The target was a transposase from Mesorhizobium.

Target sequence: MAHLQRENDEEFERSGADVEPRIEVVEACGEWFVRVVGDDQQDSRQFELESIALAYAEGQRRRLKLANIVRL

Starting antibody Fv, with the heavy (H:) and light (L:) chains each numbered sequentially: VH: EVQLVESGAEVKKPGSSVKVSCKASGDVSSNLRLSWVRQAPGQGLEWMGGIMVKMDIANYAQKFQGRVTITADESTSTAYMELSSLRSEDTAVYYCARSQRMDYGGSGNRAAMDVWGQGTTVTVSS VL: QSALTQPASVSGSLGQSVTISCTGSSSYDISNYAVSWYQQHPGKAPNLMIYDSNRQSGVSNRFSGSKSGNTASLTISGLQAEDEADYYCSSFLRNMRFVFGGGTKLTVL

Here is the predicted structure of the unmutated complex.
Amino acid sequence: MAHLQRENDEEFERSGADVEPRIEVVEACGEWFVRVVGDDQQDSRQFELESIALAYAEGQRRRLKLANIVRL
Amino acid sequence: EVQLVESGAEVKKPGSSVKVSCKASGDVSSNLRLSWVRQAPGQGLEWMGGIMVKMDIANYAQKFQGRVTITADESTSTAYMELSSLRSEDTAVYYCARSQRMDYGGSGNRAAMDVWGQGTTVTVSS
Amino acid sequence: QSALTQPASVSGSLGQSVTISCTGSSSYDISNYAVSWYQQHPGKAPNLMIYDSNRQSGVSNRFSGSKSGNTASLTISGLQAEDEADYYCSSFLRNMRFVFGGGTKLTVL
């Protein structure tokens, strides 16, 4: 019983049909944040320096084969 | 113009948890940063932690590490602060406040809490 | 106790000036960080008055902020009864962290 419920929830939740892969970069109060959407998970990271945040974002852009990084 | 509205007063027993919400409305930016500050009766202001709402990334004052969890719902511009293992000394007013970058000339390390919620009174009594 | 040291209380007569100090420590050296001042009347939320040396919009020019080394100061001139409140300094640290002073109760005589 619990196994069947878990499989149904996982299949529905992991569909990904409504999720568009993207990389978002935003600054708040002098710190930099990068969110990566599209790897079965949403992952967000914080950086003190813009240059390091952009380097991280570019690495993720190449890994996910995306054309752009979204600056917010 | 941004307004912060907090959830209503709570009465809790020792050992339980409380979860207070803070909804931002008005001209809310994509880099919204909210802080939680508490004030026990007759005491000073005490910063508990904060969150970058869009990224759901929180940080905490060391005193509260392990008992407080701050989360956010980007779609509603709402942050939540949950304090666990409540004790009588947790009786306080809990404020949320917007942390806003204030720098001029590009220093980059200047921020202040320029918009405050009305406060949520949490009473912990046996 | 508090990361920043403030006097517990100060007082002044109507029309006079007072200065409230806010001093860091070796662990919380504020010389290179912004310091903000908040006013709080009883039963009300704190209100940002000054960030660094700049007044928030709508704050009377009787309020001024300054900093010299590891000490910031809030000066209130021409004291009025409505200035009677608690005043807190705060500093913004790396990693989006704030610390507060212990607060100063201003009594207008």

All structures and binding outcomes described here came from a prediction model, and none was measured.

The first mutant, H:I57V + H:G108A, had lower predicted affinity than the starting Fv, which remained the working design. H:I57 in CDR-H2 had rested against target F33, S44, R45 and Q46, while H:G108 in CDR-H3 only grazed target G30. The model could not place the mutant reliably. Valine is one carbon smaller and may have covered that patch less well, but either replacement could have been responsible.

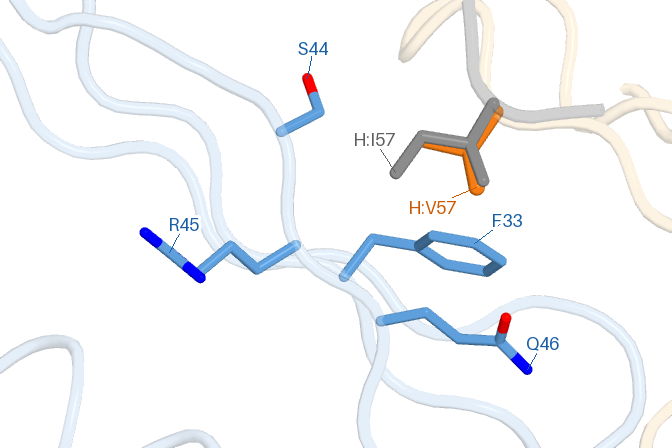
H:I57V beside target F33, S44, R45 and Q46, with the old side chain in gray, the new one in orange and target residues in blue. Dashes in these pictures mark polar contacts in a single prediction; the description keeps to bonds found in a majority of the models.

With H:I57L alone, predicted affinity decreased. Leucine matches isoleucine in size and is similarly hydrophobic, but it branches one carbon farther from the backbone. No dependable complex emerged, so it was only an inference that side-chain shape mattered beside target F33 and S44.

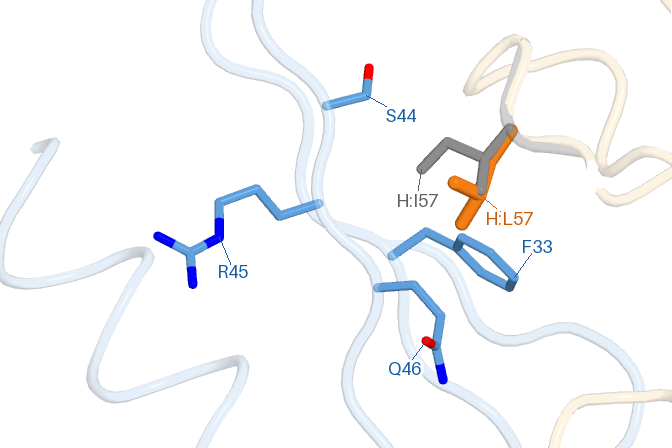
H:I57L laid onto the working design's pose, with target F33, S44, R45 and Q46.

H:M55D was less likely to bind, by the model. This CDR-H2 methionine had lain across target strand residues E24, V26, F33, V34, R35 and S44, with a backbone hydrogen bond to S44. The mutant's position was uncertain. Aspartate plausibly suited the site poorly because it would put a negative charge against hydrophobic side chains and near target E24.

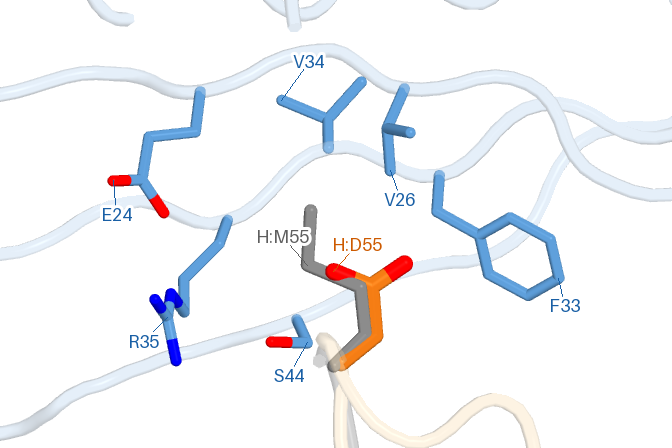
H:M55D laid onto the working design's pose, with target E24, V26, F33, V34, R35 and S44.

For H:M55A + H:R101V + L:N95Q, predicted affinity was lower. Alanine removed most of the methionine's side chain, and valine could not reproduce the salt bridge from H:R101 in CDR-H3 to target E27. Glutamine lengthened a CDR-L3 residue that had made a backbone hydrogen bond to target E31. With simultaneous replacements and no trustworthy structure, the cause could not be isolated.

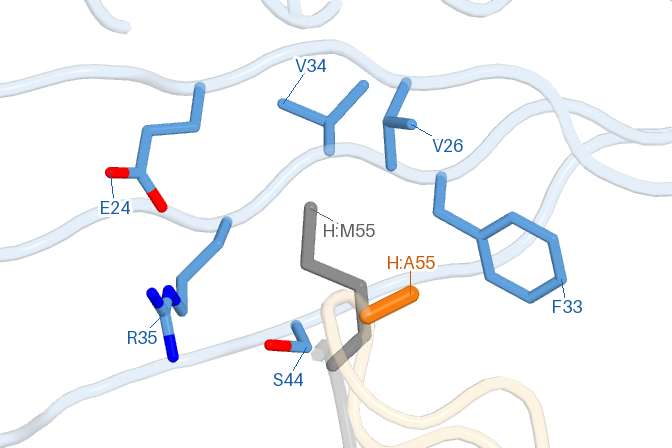
H:M55A superimposed on the earlier pose, with target E24, V26, F33, V34, R35 and S44.

H:M55Y + L:M96Q decreased predicted affinity. The original methionines had touched the strands around target V26 and F33 (H:M55) and target E31 (L:M96). Tyrosine brought a rigid ring with a polar tip, and glutamine put an amide in place of a nonpolar side chain. The model settled on no convincing arrangement, leaving it unclear which mattered.

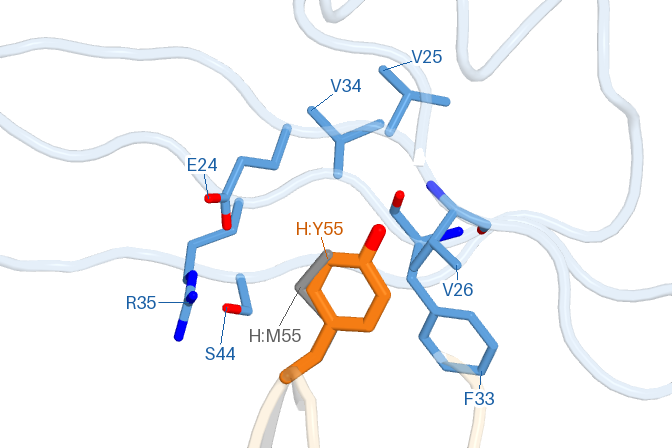
H:M55Y superimposed on the earlier pose, with target E24, V25, V26, F33, V34, R35 and S44.

The single replacement H:K54V gave lower predicted affinity. This CDR-H2 lysine had touched target L72 and made a backbone hydrogen bond to target R35, while holding its positive charge close to that arginine. Removing such repulsion would ordinarily be expected to help, yet the mutant could not be placed with confidence. The contacts did not explain the result in this background.

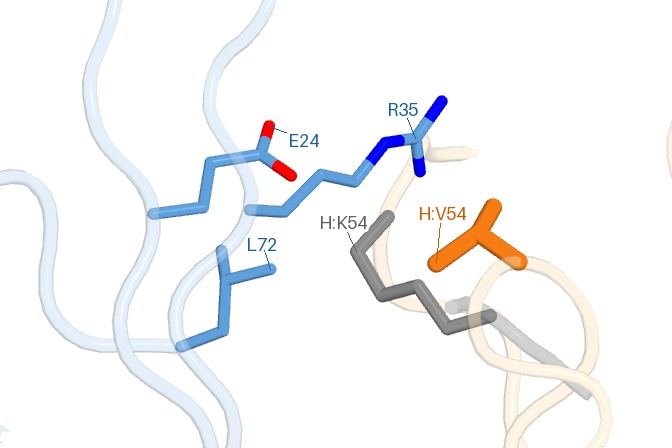
H:K54V with target E24, R35 and L72.

Predicted affinity was about the same for H:M55F + H:R101K, and the working design was kept. Phenylalanine covered much of the methionine's patch, reached target L72 and retained the backbone hydrogen bond to target S44. Lysine preserved the salt bridge to target E27 and the contact with C29. Although H:M52 lost touch with target A28, both replacements appeared to do roughly their predecessors' jobs.

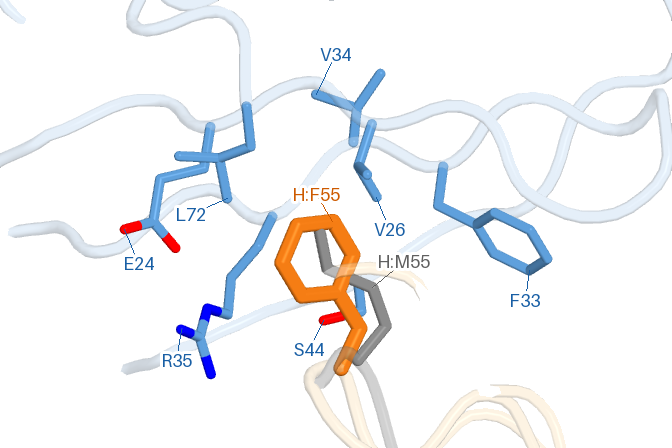
H:M55F with target E24, V26, F33, V34, R35, S44 and L72.

H:S99A increased predicted affinity, and this mutant became the working design. Serine and alanine at this CDR-H3 position both merely brushed target C29, so direct contacts offered no explanation. Dropping the hydroxyl may have favored a useful loop conformation, but that was conjecture.

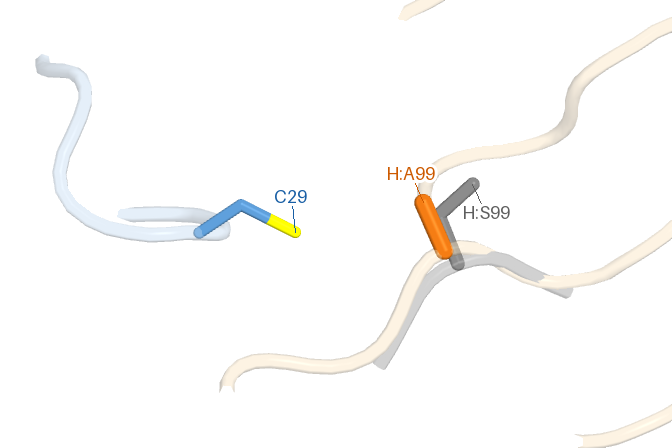
H:S99A with target C29.

The mutant H:M52S + H:R101H + L:N95H was far less likely to bind, by the model. In the working design, H:M52 in CDR-H2 sat against target V26, A28 and F33, H:R101 paired with target E27, and L:N95 hydrogen-bonded to target E31 and Q46. Serine offered little hydrophobic surface, and histidine is an imperfect substitute for either arginine's charge or asparagine's amide. No reliable structure was available to separate these possible costs.

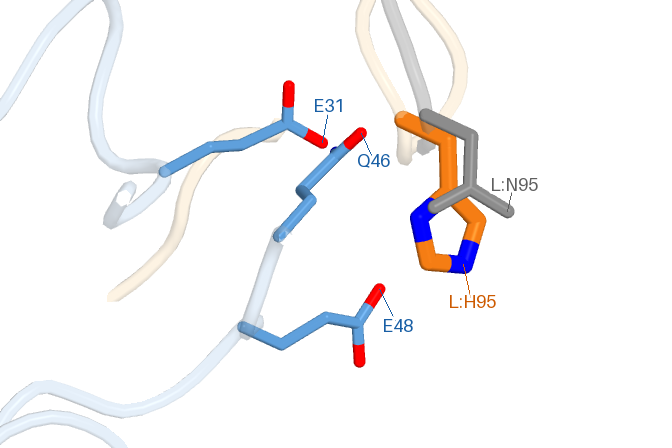
L:N95H laid onto the working design's pose, with target E31, Q46 and E48.

Predicted affinity decreased sharply with H:R110L + L:N95D. H:R110 in CDR-H3 had made only glancing contact with target C29, whereas L:N95 had bonded to target E31 and Q46. Together the replacements removed a positive charge and added a negative one near an acidic part of the target. Repulsion was a reasonable guess, though the model produced no credible complex to check it against.

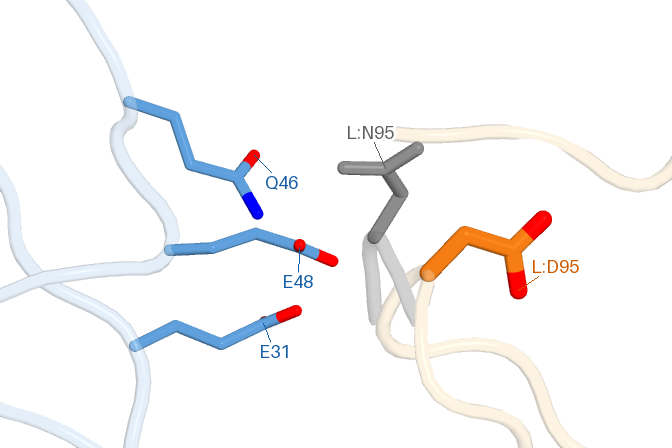
L:N95D laid onto the working design's pose, with target E31, Q46 and E48.

H:R33V + H:M52L + L:F92Y had much higher predicted affinity, and all three replacements entered the working design. H:R33 in CDR-H1 had touched target A28, C29 and F33, hydrogen-bonded to the A28 backbone and formed a salt bridge with E31. The smaller valine simply rested on target C29. In CDR-L3, L:F92 had hardly reached target C29 and E31, but tyrosine pressed against both and hydrogen-bonded to E31. H:L52 kept target A28 and F33 while giving up V26.

Elsewhere, H:R101 gained contact with target G30 and L:N95 settled against target Q46. Target R35 lost both its closeness to the charge of H:K54 and its salt bridge with framework residue H:E74, and H:I57 left target R45. One reading was that the target loop around C29 fitted better against a compact valine, with tyrosine taking over as the partner for target E31. No replacement could be credited on its own.

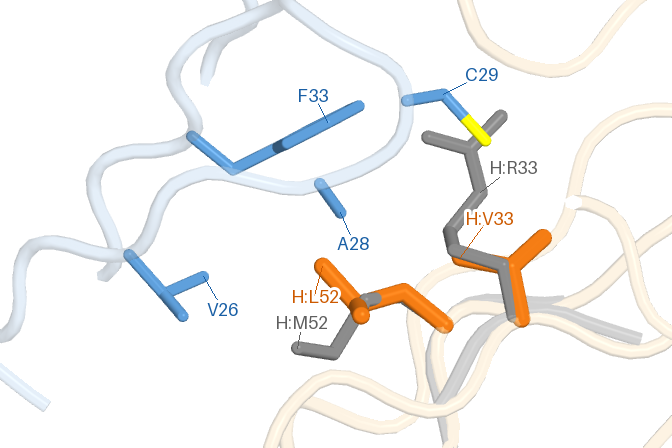
H:R33V + H:M52L with target V26, A28, C29 and F33, the earlier binder laid onto the new pose.

H:R101K left predicted affinity essentially unchanged and was not carried forward. Lysine stayed against target C29 and G30 but lost the salt bridge to E27, and H:I57 lost contact with target F33. This suggested that the salt bridge was dispensable in this background.

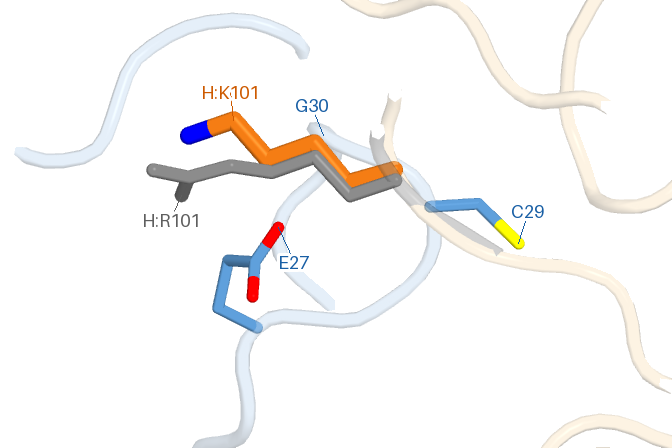
H:R101K with target E27, C29 and G30.

H:N109Q was about as likely to bind as the working design, by the model, and was set aside. In CDR-H3, asparagine had touched target G30, whereas the longer glutamine reached target E48 and hydrogen-bonded to it. L:R94 also gained a hydrogen bond to target Q46. Such bonds replace ones made with water, which may be why they brought no net predicted gain.

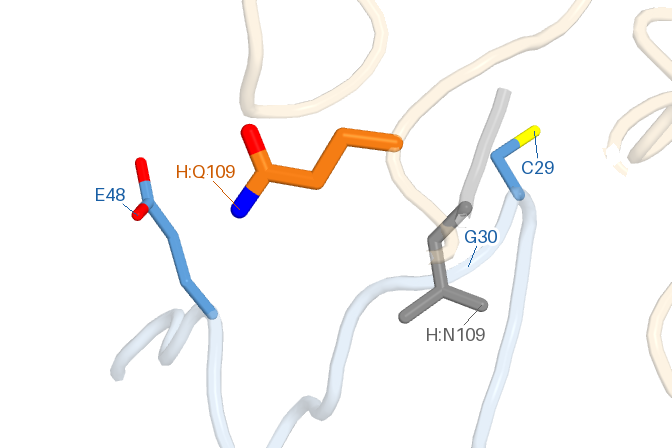
H:N109Q with target C29, G30 and E48.

With H:M55Q + H:A58S, predicted affinity held steady, and the working design stayed as it was. H:M55 by then covered target E24, V25, V26, F33 and R35, with a backbone hydrogen bond to R35. Glutamine kept that bond and the contacts with target V26 and R35, while H:K54 lost target L72. Neither residue at H:58 engaged the target consistently. A long, neutral side chain at H:55 apparently sufficed here despite its smaller footprint.

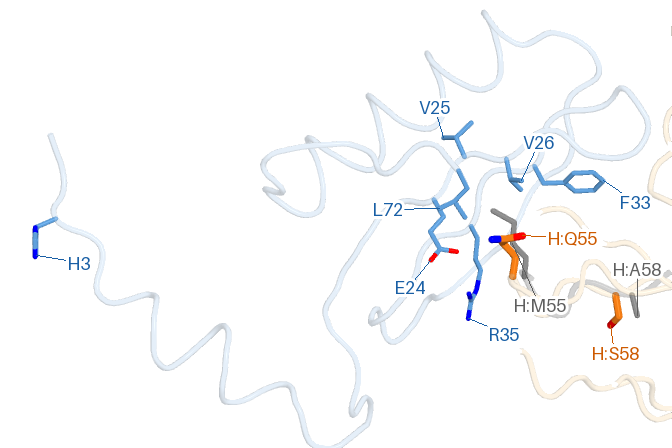
H:M55Q + H:A58S with target residues H3, E24, V25, V26, F33, R35 and L72.

Predicted affinity was lower for H:M55R + H:N109H. Arginine formed a salt bridge with target E24 and touched L72, but it left target V25, V26 and F33 and brought its charge near target R35. Histidine hydrogen-bonded to target E48, much as glutamine had without penalty. That made the arginine the likelier cause, although it was not tested alone.

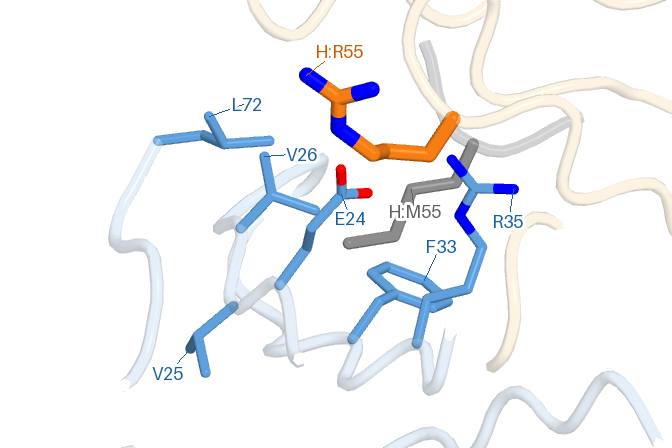
H:M55R with target E24, V25, V26, F33, R35 and L72.

H:R101Y + L:N95Q made binding less likely, by the model. Tyrosine kept target C29 and G30 but lost the E27 salt bridge, and H:I57 slipped off target F33. Glutamine retained the backbone bond to target E31 and added a hydrogen bond to Q46, while H:N31 and L:R94 also gained contacts. Since H:R101K had tolerated similar losses, the contacts did not account for the decrease.

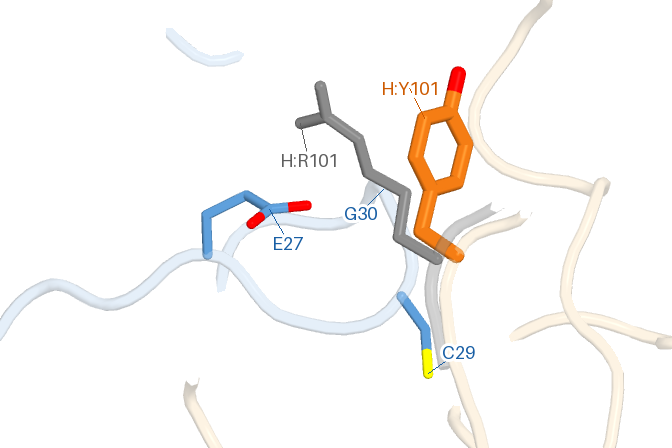
H:R101Y with target E27, C29 and G30.

H:A111G + L:Y92H showed no real change in predicted affinity and was not adopted. Glycine loosened a CDR-H3 contact with target C29, while histidine reproduced tyrosine's contacts with target C29 and E31, including the hydrogen bond. L:M96 gained a backbone hydrogen bond to target E31. Either ring at L:92 seemed able to serve as a partner for that glutamate.

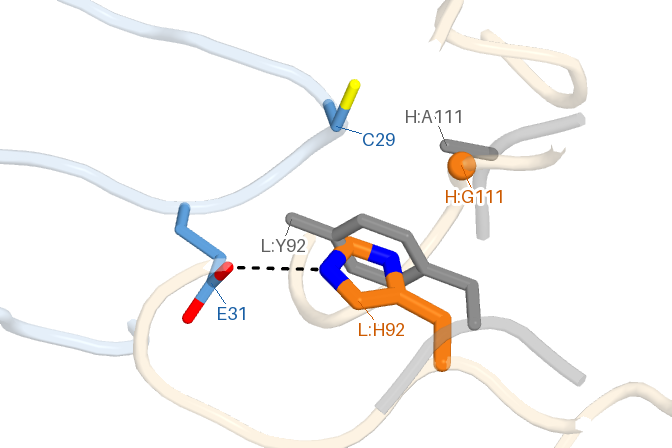
L:Y92H + H:A111G with target C29 and E31.

With H:L52M + H:K54V, predicted affinity increased, and both replacements joined the working design. Methionine regained target V26 and kept F33, though it gave up A28. Valine touched target L72 as lysine had, without carrying a charge. H:K54V alone had lowered predicted affinity in the starting Fv, so either its effect depended on the surrounding residues or the methionine outweighed it.

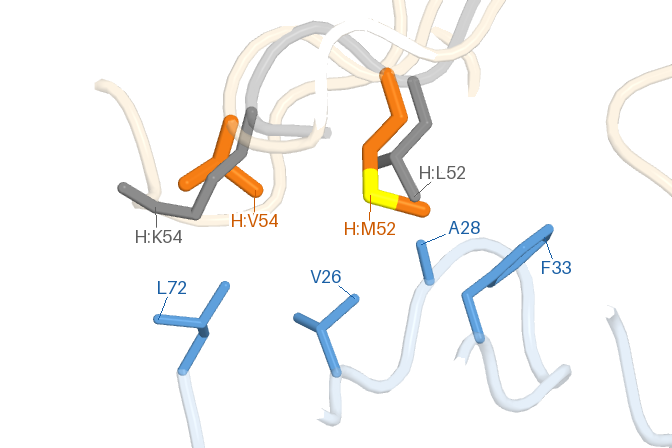
H:L52M + H:K54V with target V26, A28, F33 and L72.

That mutant was the best of the series, with far higher predicted affinity than the start, from which it differed by H:R33V + H:K54V + H:S99A + L:F92Y.

Final sequence: VH: EVQLVESGAEVKKPGSSVKVSCKASGDVSSNLVLSWVRQAPGQGLEWMGGIMVVMDIANYAQKFQGRVTITADESTSTAYMELSSLRSEDTAVYYCARAQRMDYGGSGNRAAMDVWGQGTTVTVSS VL: QSALTQPASVSGSLGQSVTISCTGSSSYDISNYAVSWYQQHPGKAPNLMIYDSNRQSGVSNRFSGSKSGNTASLTISGLQAEDEADYYCSSYLRNMRFVFGGGTKLTVL

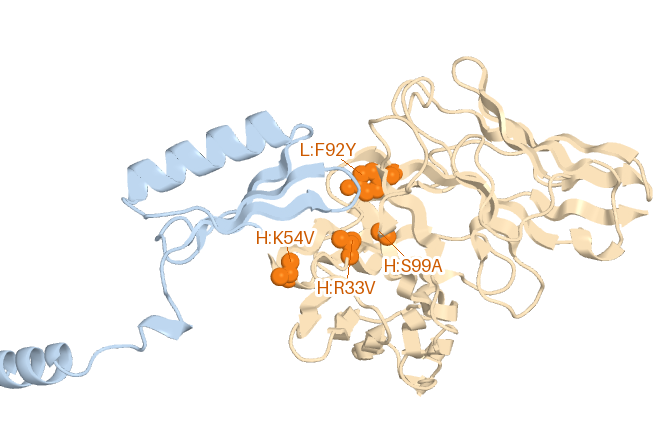
The whole final complex, with the target in pale blue, the binder in pale orange and the side chains that differ from the start as orange spheres.

Against this target, the predictions favored a hydrophobic CDR-H2 lying across the strands. H:M52 and H:M55 covered target V26 and F33, H:I57 met target F33 and S44, and H:V54 touched target L72, though that valine was favored only in combination. Isoleucine was preferred to leucine at H:57. Mutants carrying phenylalanine or glutamine at H:55 held level, whereas those with a charge, alanine or tyrosine there fell, mostly alongside other replacements.

Around target C29, the model favored small nonpolar residues, namely H:A99 and, as part of a joint change, H:V33. For target E31 it favored a ring able to hydrogen-bond at L:92, either tyrosine or histidine, together with asparagine at L:95. Arginine or lysine served at H:101, and its salt bridge to target E27 was absent from the final complex. H:N31 and H:R110 bonded to the target backbone at E27 and G30, respectively, and L:R94 to target Q46.

The predictions argued against charging H:55, reshaping H:I57 or making the binder more negative near target E31. Every mutant that replaced L:N95 also fared worse, although none isolated it. Extra hydrogen bonds to target Q46 or E48 were not enough to raise predicted affinity.